# Nanobody edits against an Inovirus Gp2 family protein

A lone tyrosine stood on the helical side of the binding site, alongside strands rich in leucine and valine. It belonged to the target, a bacterial Inovirus Gp2 family protein.

Target sequence: MYTESNVKLSCNALWQKCVLATLYRAAATHPEIKLLQFKLIPGQGINKAIPSLMADFTGELHRLISEYLQCKRRKDQSVEPTPLYYLWSREAVANDTTPYLMVLLLNNDVWCKSREVVVLRNLIEQAWGKVLGEDNSITHLVVYPEVLSLVFDAANTYNAEPGVLEQTARAYIESHATIERHLGCSDF

Starting nanobody: DVQLVESGGGLVQPGGSLRLSCAASGFTFSDYFMGWFRQAPGKEREFIGSIGPRTNVTYYAVSEKGRFTISRDNSKNTLYLQMNSLRPEDTAVYYCAASKGPFFNGNVYWGQGTLVTVSS

The two are predicted to dock like this:
């Protein structure tokens, strides 16, 4: 008889590897990482399939960030485009109020100033509004926690303790595994 | 009831050192990521660093610059922050935090804070 425990163990191992790869690539790419956290709420009337929704969102957000950085690079040649590294999770049994829990891993050199954070929030809201279908009143569907972001030195974390990222990936998965969830990351 | 109680704050001269403590109760301390945050007047709460469960692996924020050391004693349910070479810019209320996850999101427990003032 096929059991849920065997499927969940295999899925958790796959997701831990995906999360770990995402963390490694972000740490290798960004000397200082800005970890930005927020919730995306689908809202009533959403008709899109759940898997395509997050692919559409992350694709649109990456496009908007890239356009912003290109414009900024013409004014300040020290600004370079960055890959978008992300993690998300959502309860598998869900309705239109069940949020996607989002994490972005960004280059803090680009996004450290308060005005840049405001721009980033606007880009997130634009991307979410786009994938939900042109609803100008979607600000309430993007929810930010009291502690919006964490900033840490990738070199201190990555190089000083070789197992840190593996432990971090495991802890992320374990903290989300109290119920069945769908997970996504930039390297899966 | 979960409680986190910070202590050890006070007035210190620039270049001085200070050690903060955070006494924890109401949860299994060794299972949690423990972290230090600070909030200067008029600014957002800033991550200083954290220390993971069981293995005591540490994460430090950019502003740490090697001056701060985080440690924990699971036998005493206590988190520590050793601050050296203090500067006026380090003046803030310092908060202890506990989270099951490494990113301090979702279900985070906070202490009341302890004030550190660095001035001559």
């Amino acid at each position: 008889m096929y059991t849920e425990s065997n499927v969940k163990l295999s899925c958790n191992a796959l997701w831990q590897k995906c999360v770990l790869a995402t963390l490694y690539r972000a740490a290798a790419t960004h000397p200082e990482i800005k970890l930005l956290q927020f919730k995306l709420i689908p809202g009533q009337g959403i008709n899109k399939a759940i898997p395509s929704l997050m692919a559409d969102f992350t694709g649109e957000l990456h496009r908007l960030i890239s356009e912003y950085l290109q414009c900024k690079r013409r004014k300040d040649q020290s600004v370079e485009p960055t890959p978008l590294y992300y993690l998300w999770s959502r309860e598998a049994v869900a309705n239109d109020t069940t949020p996607y829990l989002m994490v972005l891993l960004l280059n803090n050199d680009v996004w450290c100033k308060s005005r840049e954070v405001v721009v980033l929030r606007n880009l997130i809201e634009q991307a979410w509004g786009k994938v939900l279908g042109e609803d100008n009143s979607i600000t309430h569907l993007v929810v930010y926690p009291e502690v919006l972001s964490l900033v840490f030195d990738a070199a201190n974390t990555y190089n000083a303790e070789p197992g840190v990222l593996e432990q971090t990936a495991r802890a992320y998965i374990e903290s989300h595994a109290t119920i069945e969830r769908h997970l996504g990351c930039s390297d899966f | 009831d979960v409680q986190l109680v910070e202590s050890g704050g006070g007035l210190v001269q620039p270049g001085g050192s200070l050690r903060l403590s955070c006494a924890a109760s109401g949860f299994t301390f060794s299972d949690y990521f423990m972290g230090w945050f600070r909030q200067a007047p008029g600014k957002e709460r800033e991550f200083i660093g954290s220390i993971g469960p069981r293995t005591n692996v540490t994460y430090y924020a950019v502003s740490e610059k090697g001056r701060f050391t985080i440690s924990r004693d699971n036998s005493k349910n206590t988190l520590y922050l050793q601050m050296n070479s203090l500067r006026p810019e380090d003046t803030a209320v310092y908060y202890c935090a506990a989270s099951k996850g490494p990113f301090f999101n979702g279900n985070v427990y906070w202490g009341q804070g302890t004030l550190v003032t660095v001035s001559s």

All structures and effects described here came from computation, with nothing measured by experiment. Residues were numbered sequentially along each chain, without an antibody scheme.

In the starting model, the binder's CDR1 and CDR2 met the target helix, its framework covered target V147 and L150, and its CDR3 reached target L35, Q37 and the tyrosine, Y172. Each mutant was built from and compared with the parent sequence, meaning the best binder so far.

## V57→T

The edit under evaluation was V57→T, and the mutant was predicted to bind about as tightly as the parent sequence. In CDR2, both valine and threonine rested against target V164. Their similar branched shapes probably preserved the contact, and the hydroxyl brought no evident benefit. V57 stayed.

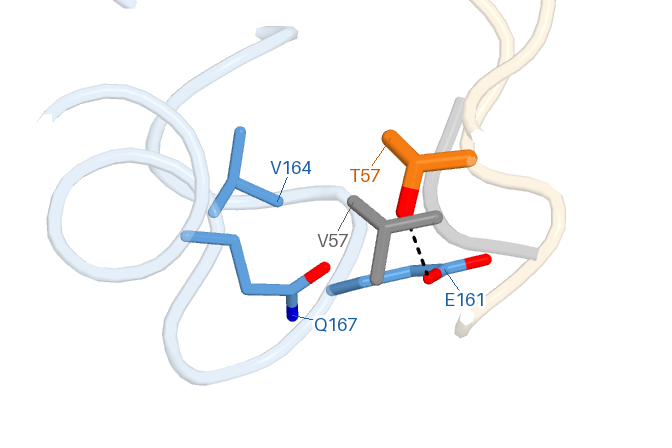
V57→T, with the old side chain in gray, the new one in orange and target E161, V164 and Q167 in blue. Only one of the repeated predictions is pictured each time, with dashes for its possible hydrogen bonds; the discussion ignores those that don't recur across predictions.

## Y59→F

With Y59→F introduced, predicted affinity rose. This CDR2 tyrosine had touched target T157 and V164 and hydrogen-bonded to T168. Phenylalanine gave up the bond, kept the other contacts and added target F152, while binder F37 lost target L150. The new aromatic packing may have outweighed those losses in this pose. The mutant became the parent sequence.

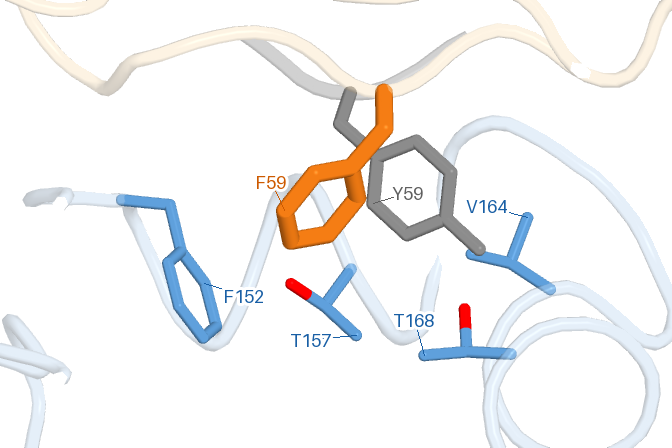
Y59→F beside target F152, T157, V164 and T168.

## F59→L, G101→Q and F103→Y

The mutant carrying F59→L, G101→Q and F103→Y was predicted to bind far worse. In the parent, F59 had met target F152, while in CDR3, G101 had grazed target S175 and F103 had lain against L35, T168 and Y172. The mutant could not be placed reliably, so no single edit could be blamed. None was kept.

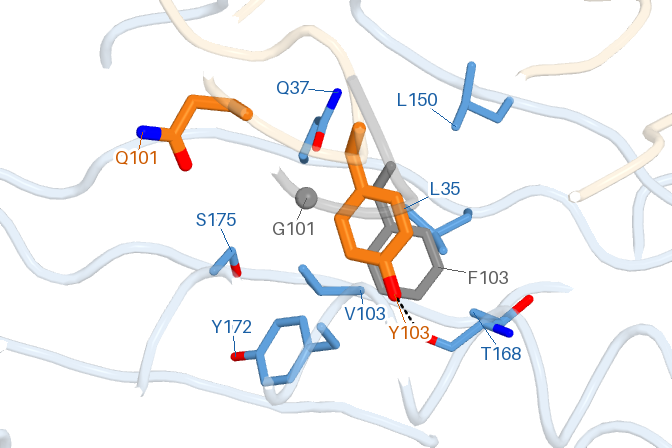
F103→Y and G101→Q with target L35, Q37, V103, L150, T168, Y172 and S175.

## G101→T, F103→M and N105→Y

G101→T, F103→M and N105→Y versus the parent sequence: far weaker predicted binding. These CDR3 edits replaced a flexible glycine, the ring against target L35 and Y172, and an asparagine hydrogen-bonded to target Q37. No dependable pose emerged to show which change mattered, and the parent stood.

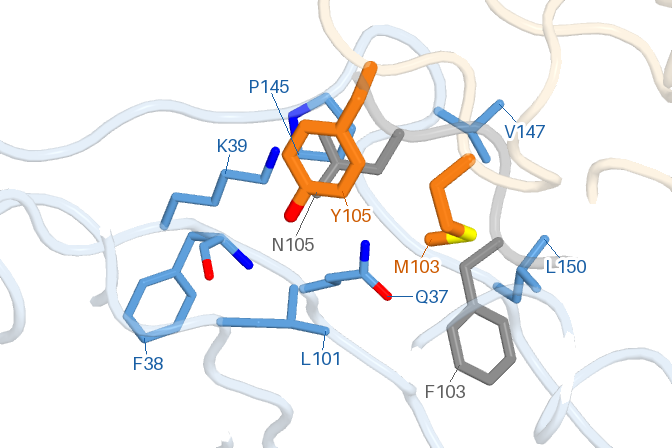
F103→M and N105→Y near target Q37, P145, V147 and L150.

## F103→L

The edit tested was F103→L, and it gave a looser binder in the model. Leucine kept target L35, Y172 and the backbone hydrogen bond to Q37, but exchanged T168 for L150. The pose shifted, bringing binder F104 onto target V147. Binder R45 lost its salt bridge to target E146, T55 its hydrogen bond to Q167, and V57 its contact with V164. The smaller side chain seemed to fit only at a cost elsewhere, and F103 stayed.

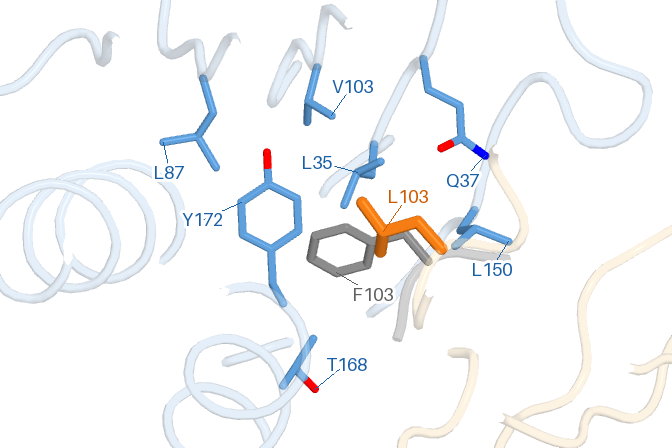
F103→L among target L35, Q37, L150, T168 and Y172.

## F33→L, T55→R and F59→V

With F33→L, T55→R and F59→V introduced, computed affinity fell sharply. F33 in CDR1 had covered target A171, T55 in CDR2 had hydrogen-bonded to Q167, and F59 had touched F152, T157 and V164. Removing two rings while adding a long, charged side chain may have spoiled the fit along the helix, but there was no trustworthy pose to confirm it. The edits were dropped.

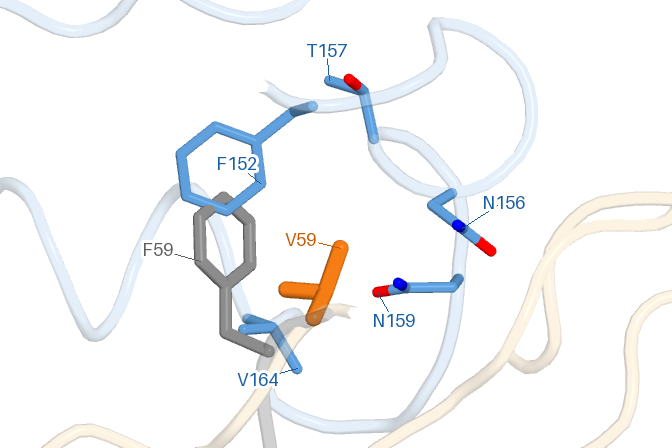
F59→V with target F152, N156, T157, N159 and V164.

## T55→G, V57→S and G101→N

For the T55→G, V57→S and G101→N mutant, the prediction was much poorer binding. T55 and V57 had leaned on target Q167 and V164, and their smaller replacements offered less surface for packing. Asparagine added bulk where glycine had brushed target S175. The modelled complex was too uncertain to separate these effects, and the parent was retained.

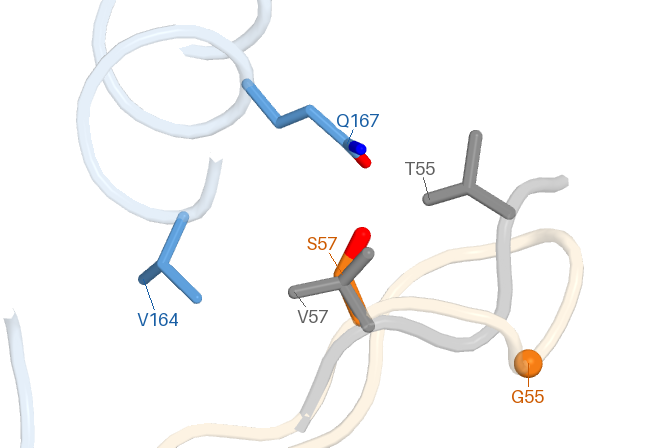
V57→S and T55→G, laid onto the parent's pose, beside target V164 and Q167.

## F103→M

F103→M alone versus the parent sequence: far weaker by prediction. Phenylalanine had sat against target L35, T168 and Y172, whereas the methionine mutant had no reliable placement. Since leucine had also fallen short, hydrophobicity alone appeared insufficient, and a flat, rigid ring probably suited this spot better. F103 remained.

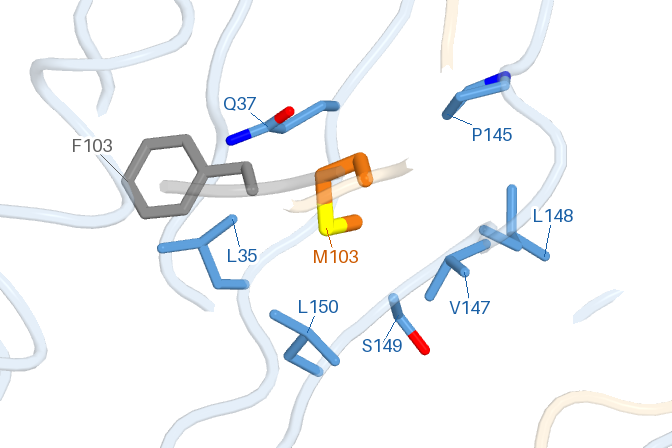
F103→M near target L35, Q37, V147 and L150.

## F104→S

Under evaluation was F104→S, and the result was a far looser predicted binder. This CDR3 phenylalanine had only skimmed target Q37 and V147, and the mutant gave no credible pose, so contacts did not explain the size of the loss. The ring may have supported the loop's own shape. The edit was discarded.

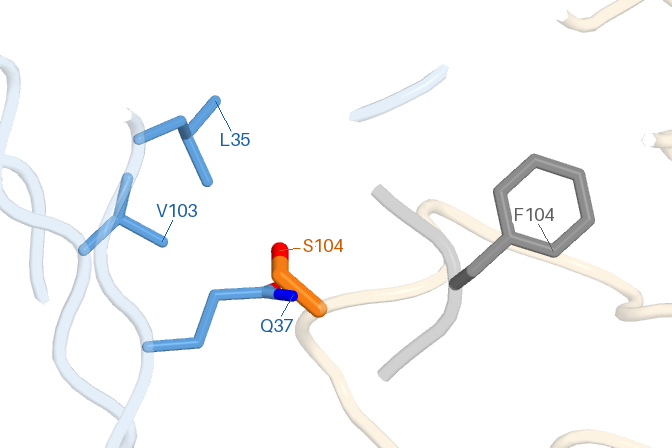
F104→S, overlaid on the parent's pose, with target L35, Q37 and V103.

## P102→L

With P102→L in place, predicted affinity rose greatly. The CDR3 proline had rested on target T168, A171 and Y172 in the helix, while leucine reached L150 on the strand. The pose shifted, and binder F37 gained target E146, F47 gained V147, and F59 gained L150. Binder F59 also left target T157, and V62 left E32 and D153.

The longer nonpolar side chain plausibly seated the binder better against the strand, although release of proline's backbone constraint could also have helped. This mutant became the parent sequence.

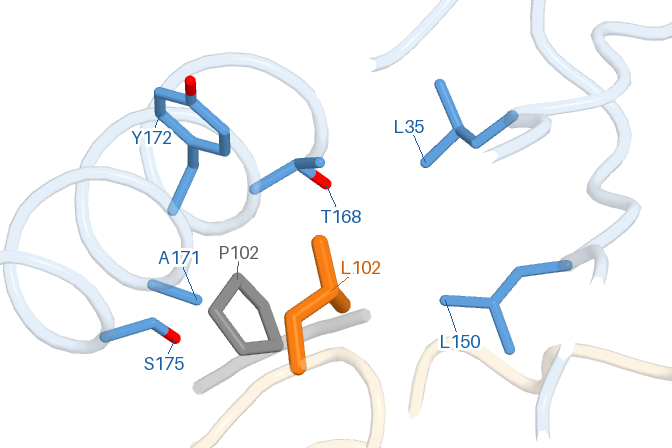
P102→L among target L35, L150, T168, A171, Y172 and S175.

## R54→K, F59→Y and G101→D

The mutant combining R54→K, F59→Y and G101→D was expected to bind better. R54 in CDR2 had been close to target R170, another positive charge, whereas lysine made no persistent target contact. Y59 kept the ring's packing on target L150 and F152 and restored the hydrogen bond to T168. D101, like glycine, hardly reached target S175. Elsewhere, binder V57 gained target Q167, L102 gained Y172, and N105 regained its hydrogen bond to Q37.

Reduced repulsion may have helped, and the hydroxyl that had been dispensable earlier may have suited the shifted pose. No edit was isolated, and all three passed into the parent sequence.

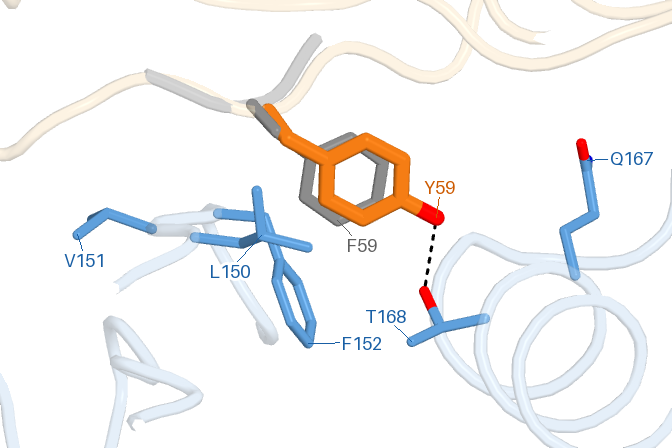
F59→Y beside target L150, V151, F152, Q167 and T168.

## Y59→D

Y59→D versus the parent sequence: far weaker computed binding. Aspartate still touched target L150 but lost F152 and the hydrogen bond to T168. As the pose moved, binder T55 left target Q167, and framework Y60 lost its backbone pairing with target V151. New contacts from binder F33 to target S175, and from F103 to P145 and V147, did not compensate. A short, charged side chain was probably ill suited to this largely nonpolar patch. Y59 stayed.

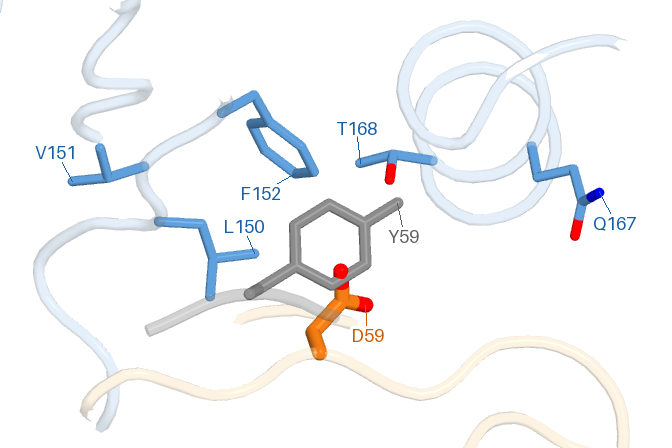
Y59→D with target L150, V151, F152, Q167 and T168.

## S50→T, Y59→G and L102→F

S50→T, Y59→G and L102→F were evaluated together, and the mutant was modelled as a looser binder. Position 50 in CDR2 remained at the fringe of target L150. Glycine lost the tyrosine's packing and hydrogen bond, only brushing target L150 and V151. F102 kept leucine's contacts with target L150, A171 and Y172 and added L35, but lost a backbone hydrogen bond to S175. Binder F103 gained target V147, and T55 lost its bond to Q167.

The larger residue at 102 might have partly offset the missing ring at 59, though this was not tested separately. The parent was unchanged.

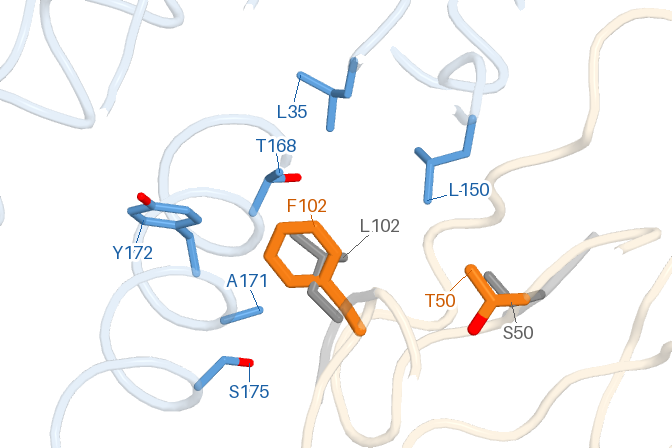
L102→F and S50→T near target L35, L150, A171, Y172 and S175.

## N105→S

With N105→S introduced, modelled affinity fell. The CDR3 asparagine had hydrogen-bonded to target Q37, while serine found no lasting partner on the target. Although still polar, it was probably too short to span the gap. N105 was retained.

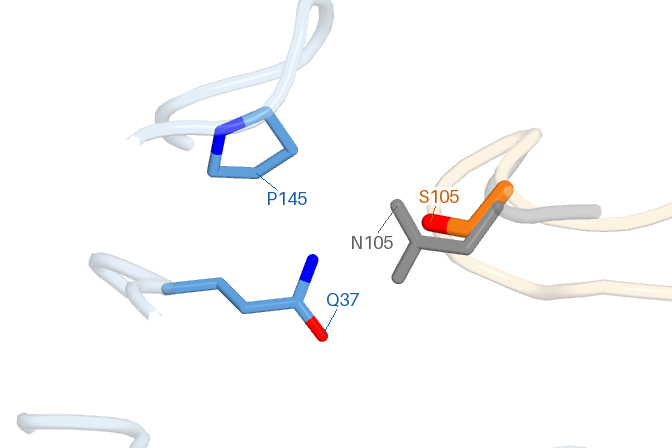
N105→S beside target Q37 and P145.

## Y59→I

As for the Y59→I mutant, it was predicted to bind far worse. Isoleucine touched target L150 and T168, but lost F152 and the hydrogen bond. The pose shifted much as it had with aspartate: binder F103 gained target P145 and V147, while T55 lost Q167 and Y60 lost its backbone bond to V151. A nonpolar replacement thus also fared poorly, suggesting that the ring's reach and shape mattered. The edit was not kept.

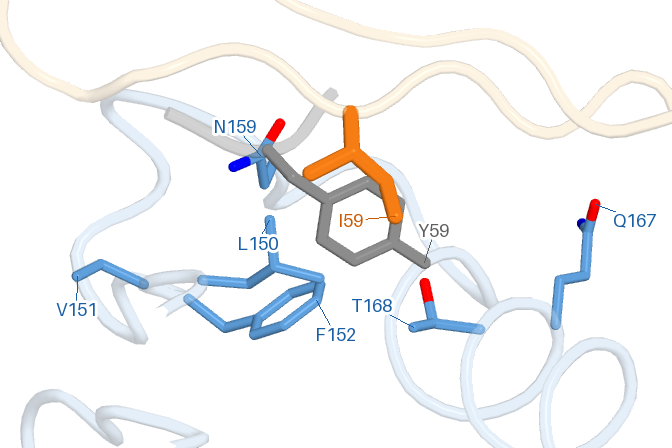
Y59→I with target L150, V151, F152, N159, Q167 and T168.

## The best design and what the predictions favored

The best design carried R54→K, G101→D and P102→L, with position 59 back at its starting tyrosine. It had a confidently modelled interface and was predicted to bind far better than the starting nanobody.

Final sequence: DVQLVESGGGLVQPGGSLRLSCAASGFTFSDYFMGWFRQAPGKEREFIGSIGPKTNVTYYAVSEKGRFTISRDNSKNTLYLQMNSLRPEDTAVYYCAASKDLFFNGNVYWGQGTLVTVSS

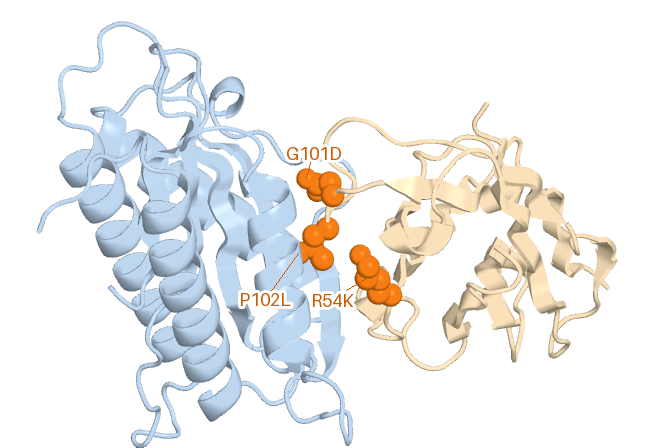
The whole final complex, with the target in pale blue, the binder in pale orange and the side chains from R54→K, G101→D and P102→L as orange spheres.

The predictions favored a nonpolar cluster around target L150, formed by binder F47, Y59, L102 and F103. Leucine at 102, spanning strand and helix in the final model, gave the clearest single gain. Position 103 did better with phenylalanine than with leucine or methionine. Position 59 called for an aromatic ring reaching target F152: phenylalanine was preferred in the starting pose, while the best design used tyrosine, bonded to target T168.

Around that cluster, the favored pose held polar links from binder N105 to target Q37, T55 to Q167, R45 to E146, and the Y60 backbone to V151. Only the asparagine was probed by a single edit, and it outperformed serine. Position 57 accepted either valine or threonine.

The models argued against small, acidic or aliphatic residues at binder position 59, against serine in place of F104 despite its slight contact, and, more tentatively, against an arginine close to target R170.